Designing a minibinder against a DUF4157 domain-containing protein

The target is a DUF4157 domain-containing protein, possibly just one domain of it: MNTVIKAALLVLTSLALFGCQDKTAIYANPPSHMVDQIEAYLPLSMKYVEKNEQIALLQGEPLSPQFIEVAHRIGIKHPEKVRVIYADTLPLPENESLLFQMQRLGLDSPYFIGATFGYGIWIANQAKGDKLLLSHELIHVKQAETVGLEAFTKDYLLQLSIFGYAEAPIELEAYSNAEGYL

The starting binder has 72 residues: MIHKEFYLFDEDGNEIDFDFDRFFPLPLDDDDVDEDDALVYPRVIYRDEDGNVVKVRVGSFYVRKSSISRRR

The predicted pose of the binder on its target:
């Protein structure tokens, strides 16, 4: 069992004494209304994700040779498809109902300086050159590549709804492993 | 840390009660809007740690009337 899995198991064991297992149980069998709501927002979310992937694929830069090697260590099968675009602000959805939900979930925070949309990575200009951040975002490329972009997006929305950003397993994997691949 | 406050208003400016967990969208470009839909006006207020308003975002979108109720 790798270090990330062992650390996650230890955290879950400790938190089980104080009720953290409730979130894990909910994730294993989510309420039907939560699933229905996520399914209703999923087409709008996919429009947003796919649009911003396409912008990055058309306008972004390929990975440097160093980061091609990082992407390989992460397990990305197609690192040559990755494009990184730099912008003053990260994109938000045009759909106002989806934006309202993103605002509730904290995904519109000015503290978010990176976002991954499939093979398209958006980095805030003030964070250009941040190797740890780029490694973090590449882990999200691998996650989406592994299960497919729509399946990844659905699971991410589910995890955000249950765990919040800081405790979502998708984000914990990225934070815990980003430095080790550099 | 930025703190956010969420409000919805109807077309007359009255505050509406809502529950994020029961909120369902209408598609962006759909002509499904009918008598069971309502146009609502969000207001999101962003405050810093001292309570100062640093940003306000407004907009509009359609929801099912069953997703909302009049504030009491």
């Amino acid at each position: 069992m790798n270090t990330v899995i062992k650390a996650a198991l230890l955290v879950l064991t400790s938190l089980a004494l104080f009720g953290c297992q409730d979130k894990t149980a909910i994730y294993a069998n989510p309420p039907s209304h939560m699933v229905d709501q996520i399914e209703a927002y999923l087409p709008l979310s996919m429009k947003y994700v796919e649009k911003n992937e396409q912008i990055a694929l058309l306008q972004g830069e390929p990975l440097s040779p160093q980061f091609i090697e990082v992407a390989h260590r992460i397990g990305i099968k197609h690192p040559e498809k990755v494009r990184v675009i730099y912008a003053d602000t990260l994109p938000l959805p045009e759909n106002e109902s989806l934006l309202f939900q993103m605002q509730r979930l904290g995904l519109d925070s000015p503290y978010f300086i990176g976002a991954t949309f499939g093979y398209g990575i958006w980095i805030a200009n003030q964070a250009k050159g941040d190797k740890l951040l780029l490694s973090h975002e590449l882990i999200h490329v691998k996650q989406a590549e592994t299960v497919g972009l729509e399946a990844f997006t659905k699971d991410y929305l589910l995890q955000l709804s249950i765990f919040g950003y800081a405790e979502a397993p998708i984000e914990l994997e990225a934070y815990s492993n980003a430095e080790g691949y550099l | 840390m930025i703190h956010k406050e969420f409000y919805l208003f109807d077309e007359d400016g009255n505050e509406i009660d809502f529950d994020f967990d029961r909120f369902f969208p209408l598609p962006l470009d759909d002509d499904d809007v009918d008598e069971d839909d309502a146009l609502v006006y969000p207001r999101v207020i962003y405050r810093d740690e001292d309570g100062n308003v640093v940003k306000v975002r407004v907009g509009s979108f359609y929801v099912r009337k069953s997703s909302i109720s009049r504030r009491r």

The site is mostly helical. Target Q37, A40, Y41 and L44 lie under a long binder loop, while a second target stretch, from E96 to the loop residue D108, also meets the binder's strands. Binder F6, L8, F18, F20, F23, P42, V44 and F61 surround target F100, and binder K4 and D21 form salt bridges with target D108 and R104, respectively. Nothing here was measured: every structure and every outcome comes from prediction.

Step 1. Y7->E + R22->K scores far below the starting design. Binder Y7, in the first strand, only grazes target F100, and R22, in the long loop, only grazes target Q37. Neither replacement holds a contact. Binder L8 leaves target F100, F20 loses its backbone hydrogen bond to target Q101, and F24 leaves target A40. New contacts, from binder Y46 to target P110 and binder R57 to target D108, do not compensate. The interface seems to shift, though neither substitution can be blamed separately.

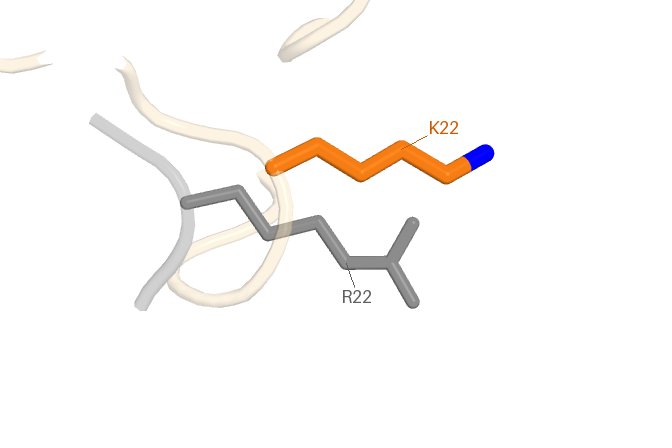
R22->K, with the old side chain gray and the new one orange; target residues are blue in these close-ups, but none is near enough here. Each close-up shows one of several predicted models, with close polar atoms joined by dashes; the description keeps to bonds found in a majority of the models.

Step 2. P25->H is expected to reduce affinity sharply. This loop proline rests against target A40, Y41 and L44, and with histidine the binder cannot be placed reliably. Proline probably both stiffens the loop and fits that nonpolar patch, which a larger, polar ring would do poorly.

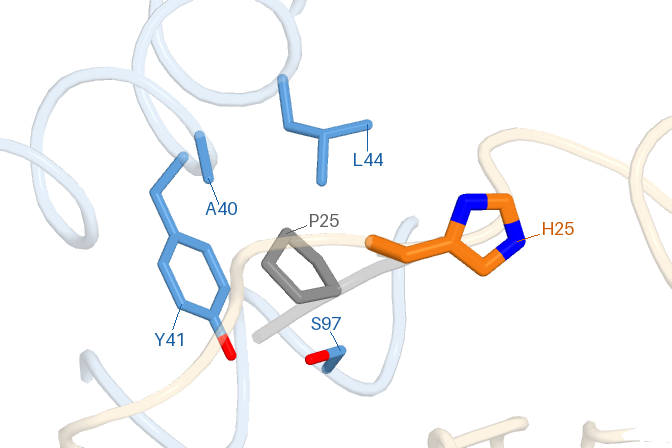
P25->H laid onto the earlier pose, beside target A40, Y41, L44 and S97.

Step 3. F24->I gives a better predicted binder and becomes the running best. In the long loop, isoleucine keeps the phenylalanine's contacts with target D36 and Q37 but gives up A40. Binder V44 also loses touch with target Q103, and Y46 no longer leans on target D108, although it keeps its hydrogen bond there. Lost contacts do not explain a gain; perhaps a compact, branched hydrophobe sits more comfortably against this helix.

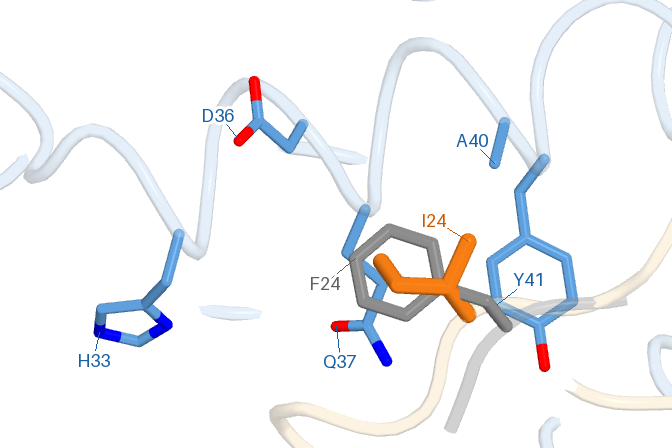
F24->I with target H33, D36, Q37, A40 and Y41.

Step 4. With R22->N, predicted affinity decreases. In the running best, this loop arginine lies against target H33 and hydrogen bonds to it. Asparagine merely brushes H33 and Q37, presumably because it lacks arginine's reach and broad, flat tip. Arginine stays.

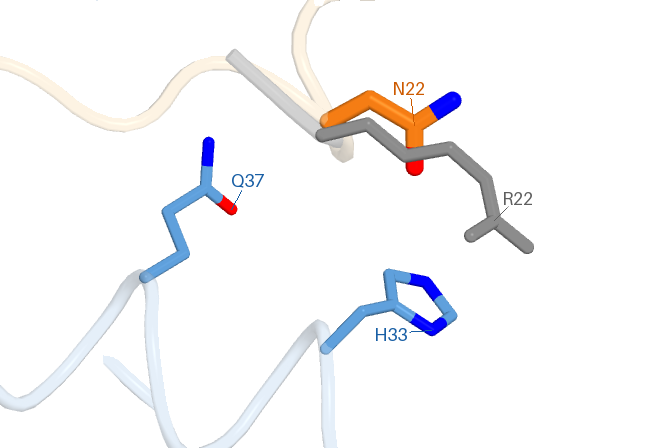
R22->N near target H33 and Q37.

Step 5. F61->I is a much poorer predicted binder. From the fourth strand, F61 covers target E96, S97 and F100, and the isoleucine variant has no dependable docking position. An aromatic ring can span that stretch of helix and meet the F100 ring, whereas isoleucine likely leaves a gap.

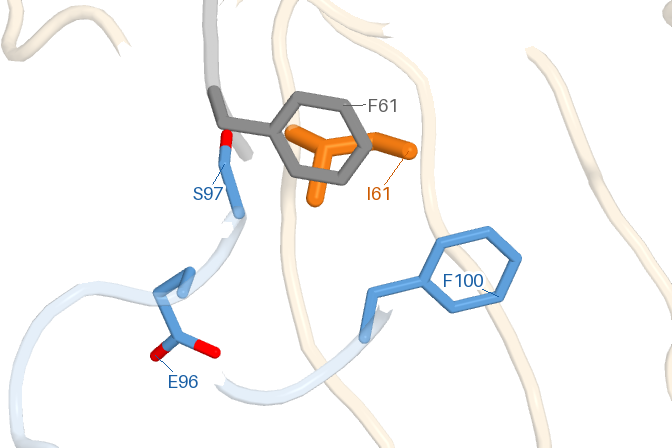
F61->I facing target E96, S97 and F100.

Step 6. P25->L + V44->L is predicted to diminish binding greatly. Binder P25 serves the target's A40, Y41 and L44 patch, and binder V44, in the second strand, touches target F100. With both leucines, the model cannot settle on a complex. Either could crowd the interface, but the result agrees with step 2 in suggesting that position 25 needs proline's shape or rigidity.

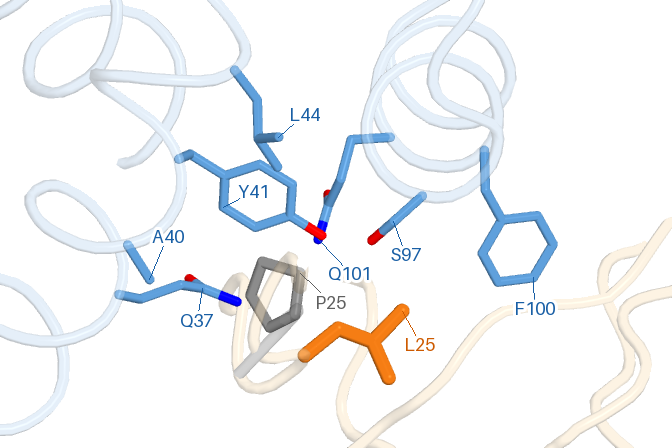
P25->L laid onto the earlier pose, among target Q37, A40, Y41, L44, S97, F100 and Q101.

Step 7. F20->M + Y46->F scores far below the running best. Loop residue F20 lies against target F100 and R104 while its backbone hydrogen bonds to target Q37 and Q101. Y46, in the second strand, hydrogen bonds to target Q103 and D108. The pair removes an aromatic ring at one position and a hydroxyl at the other, and the placement becomes uncertain. Either loss could be responsible.

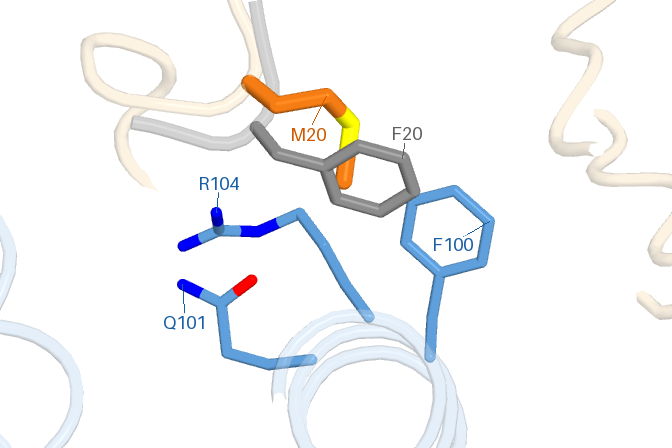
F20->M beside target F100, Q101 and R104.

Step 8. R22->S is expected to reduce affinity. Serine gives up both the hydrogen bond and the packing with target H33, leaving only a glancing contact with target Q37. As with asparagine, a short polar side chain appears unable to bridge from the loop to the histidine.

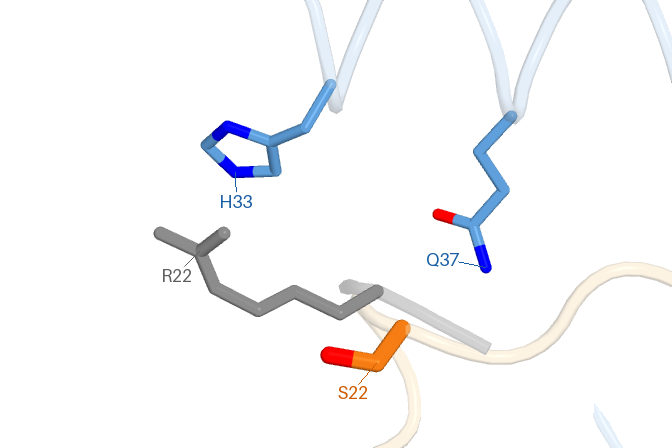
R22->S near target H33 and Q37.

Step 9. I68->V scores above the running best and is carried forward alongside I24. The position lies in a loop near the binder's C-terminus, and neither residue makes lasting contact with the target. The only interface change is that binder Y46 loses its hydrogen bond to target Q103, so the contacts leave this gain unexplained.

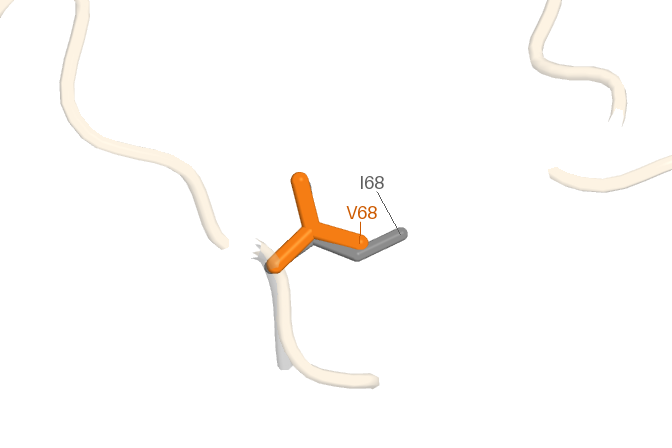
I68->V, with no target residue close enough to draw.

Step 10. With I24->M + V44->S, predicted affinity decreases steeply. Methionine trades target D36 for Y41 while keeping Q37. Serine, in the second strand, hydrogen bonds to target Q103 but abandons valine's contact with F100, and binder R22 loses its hydrogen bond to target H33. A polar group may be a poor exchange for nonpolar cover on F100, although the altered loop could matter as much.

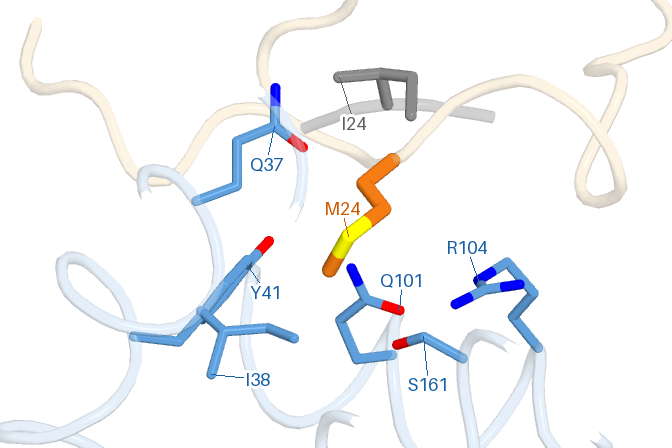
I24->M, with the old binder laid onto the new pose, among target Q37, I38, Y41, Q101, R104 and S161.

Step 11. I24->F is a far poorer predicted binder than the running best. Back in the loop, now with V68 present, phenylalanine only skims target Y41, where isoleucine rested on target D36 and Q37. Binder R22 comes away from target H33 entirely, and the return of the bond from binder Y46 to target Q103 does not make up for it. The bulky ring seems to unseat this part of the loop, consistent with step 3.

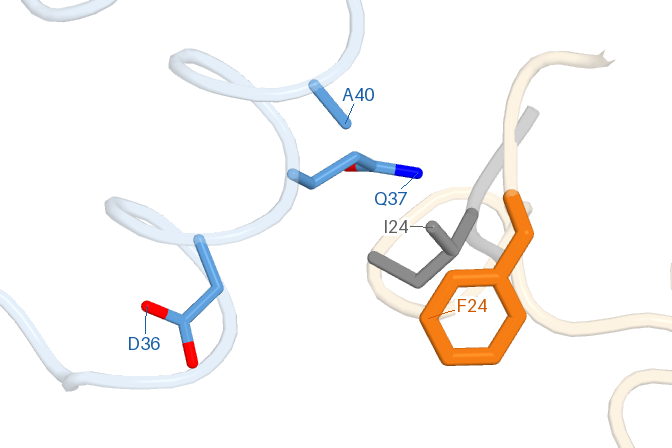
I24->F beside target D36, Q37 and A40.

Step 12. F20->M + I24->T is expected to reduce affinity severely. Both substitutions fall in the long loop. Methionine retains target R104 but loses F100 and the backbone hydrogen bonds to Q37 and Q101. Threonine, branched like isoleucine but smaller and polar, holds no contact, and binder P25 slips off target L44. The loop appears to loosen along its length. F20->M has now featured in two large predicted losses, though never alone.

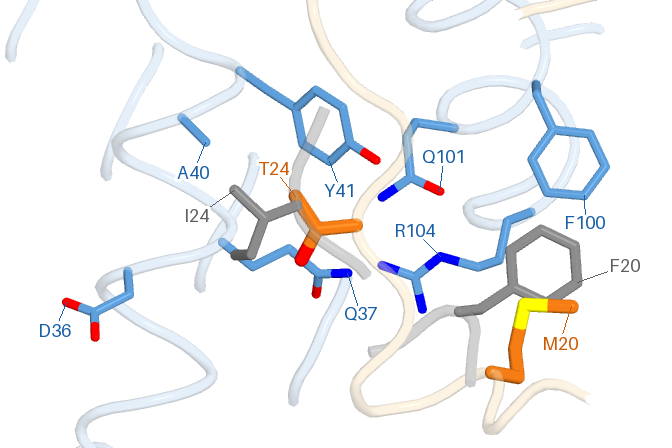
F20->M + I24->T with target D36, Q37, A40, Y41, F100, Q101 and R104.

Step 13. L28->F is predicted to diminish binding. Farther along the loop, leucine touches target P43 at the rim of the site. Phenylalanine makes no lasting contact, and binder R22 again loses its hydrogen bond to target H33. The rigid ring probably cannot tuck in where leucine does.

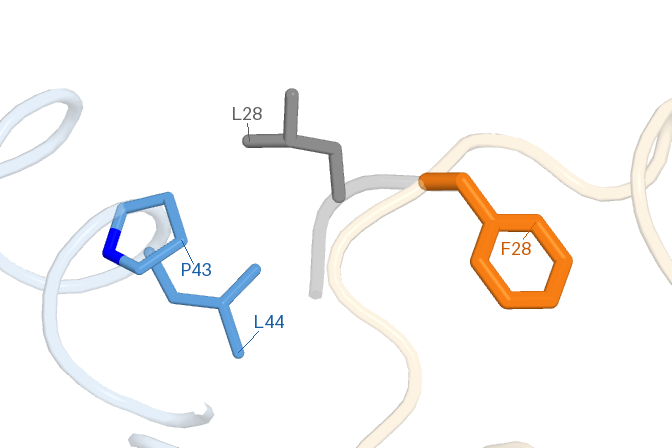
L28->F near target P43 and L44.

Step 14. G59->N scores well below the running best, a large drop. Glycine, in the loop before the fourth strand, scarcely meets target E96, whereas asparagine lies against it and hydrogen bonds to it. Binder R57 adds a salt bridge to E96, and binder Y46 regains target Q103. However, binder S60 loses its backbone hydrogen bond to E96, and R22 its bond to target H33. Glycine may allow a close backbone approach that is worth more than the added side-chain contacts.

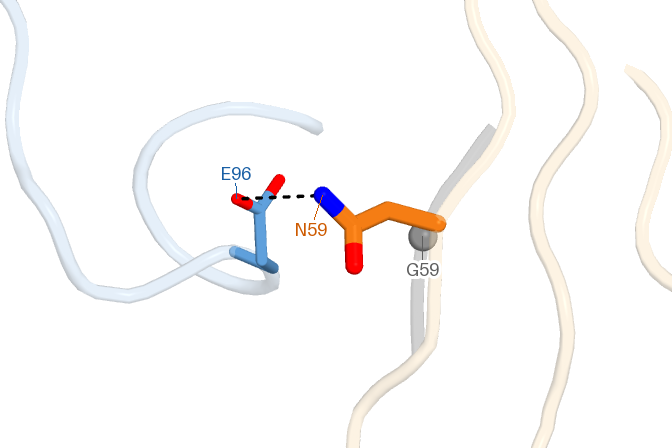
G59->N next to target E96.

Step 15. F23->L + R57->F is expected to enhance affinity and becomes the running best. In the loop, leucine preserves the backbone hydrogen bond to target Q37 and the contact with F100. In the third strand, arginine hardly reached target Q103, but phenylalanine settles against both L99 and Q103. Binder Y46 recovers its bond to Q103, while R22 loses its bond to target H33, which is evidently dispensable here. Covering nonpolar L99 is a plausible source of the gain, but neither substitution is tested alone.

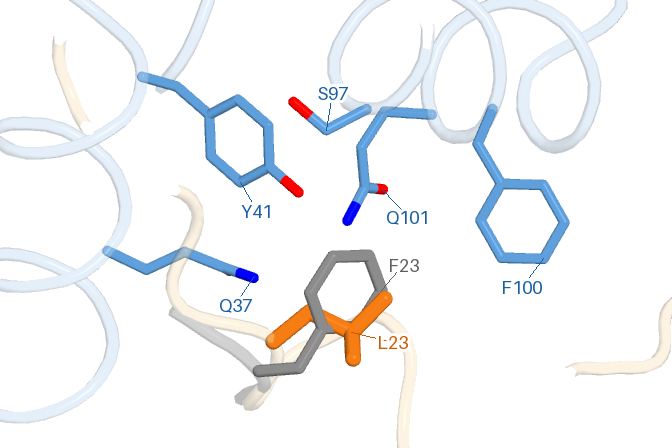
F23->L among target Q37, Y41, S97, F100 and Q101.

Step 16. With F6->I, predicted affinity decreases sharply. From the first strand, phenylalanine spans target F100, Q103 and R104. Isoleucine keeps F100 and R104 but no longer reaches Q103. The broad ring probably fills the space among these side chains more completely, so F6 stays.

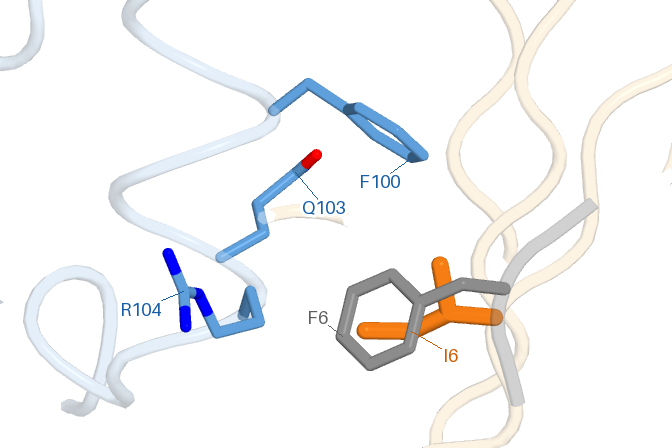
F6->I facing target F100, Q103 and R104.

The best design overall is that of step 15, carrying F23->L + F24->I + R57->F + I68->V. It is a far better predicted binder than the start, and its interface is modelled with confidence.

Its sequence is: MIHKEFYLFDEDGNEIDFDFDRLIPLPLDDDDVDEDDALVYPRVIYRDEDGNVVKVFVGSFYVRKSSVSRRR

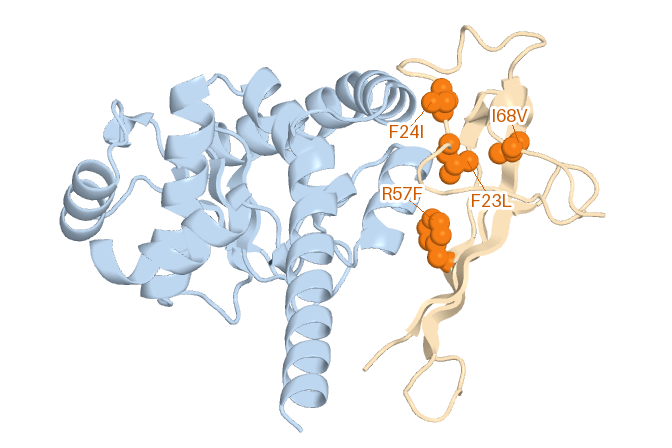
The final complex, with the target pale blue, the binder pale orange and the side chains that differ from the start as orange spheres.

The predictions favor a hydrophobic enclosure around target F100, built from binder F6, L8, F18, F20, L23, P42, V44 and F61. Aromatic rings are preferred to isoleucine at 6 and 61, and the evidence for keeping F20 and V44 comes only from paired substitutions. Binder F57 extends this surface onto target L99 and Q103.

Along the target helix from H33 to L44, the predictions favor arginine at binder position 22, isoleucine at 24, proline at 25 and leucine at 28. The best design also keeps backbone hydrogen bonds from binder F20 and L23 to target Q37, from F20 to target Q101, and from S60, beside the glycine at 59, to target E96. At the polar rim, binder K4 and Y46 engage target Q103 and D108, and binder D21 pairs with target R104.

The changes to avoid, on these predictions, are aromatic bulk at binder 24 or 28, replacing P25, shortening R22, and adding polar contacts at the expense of nonpolar packing or a backbone hydrogen bond.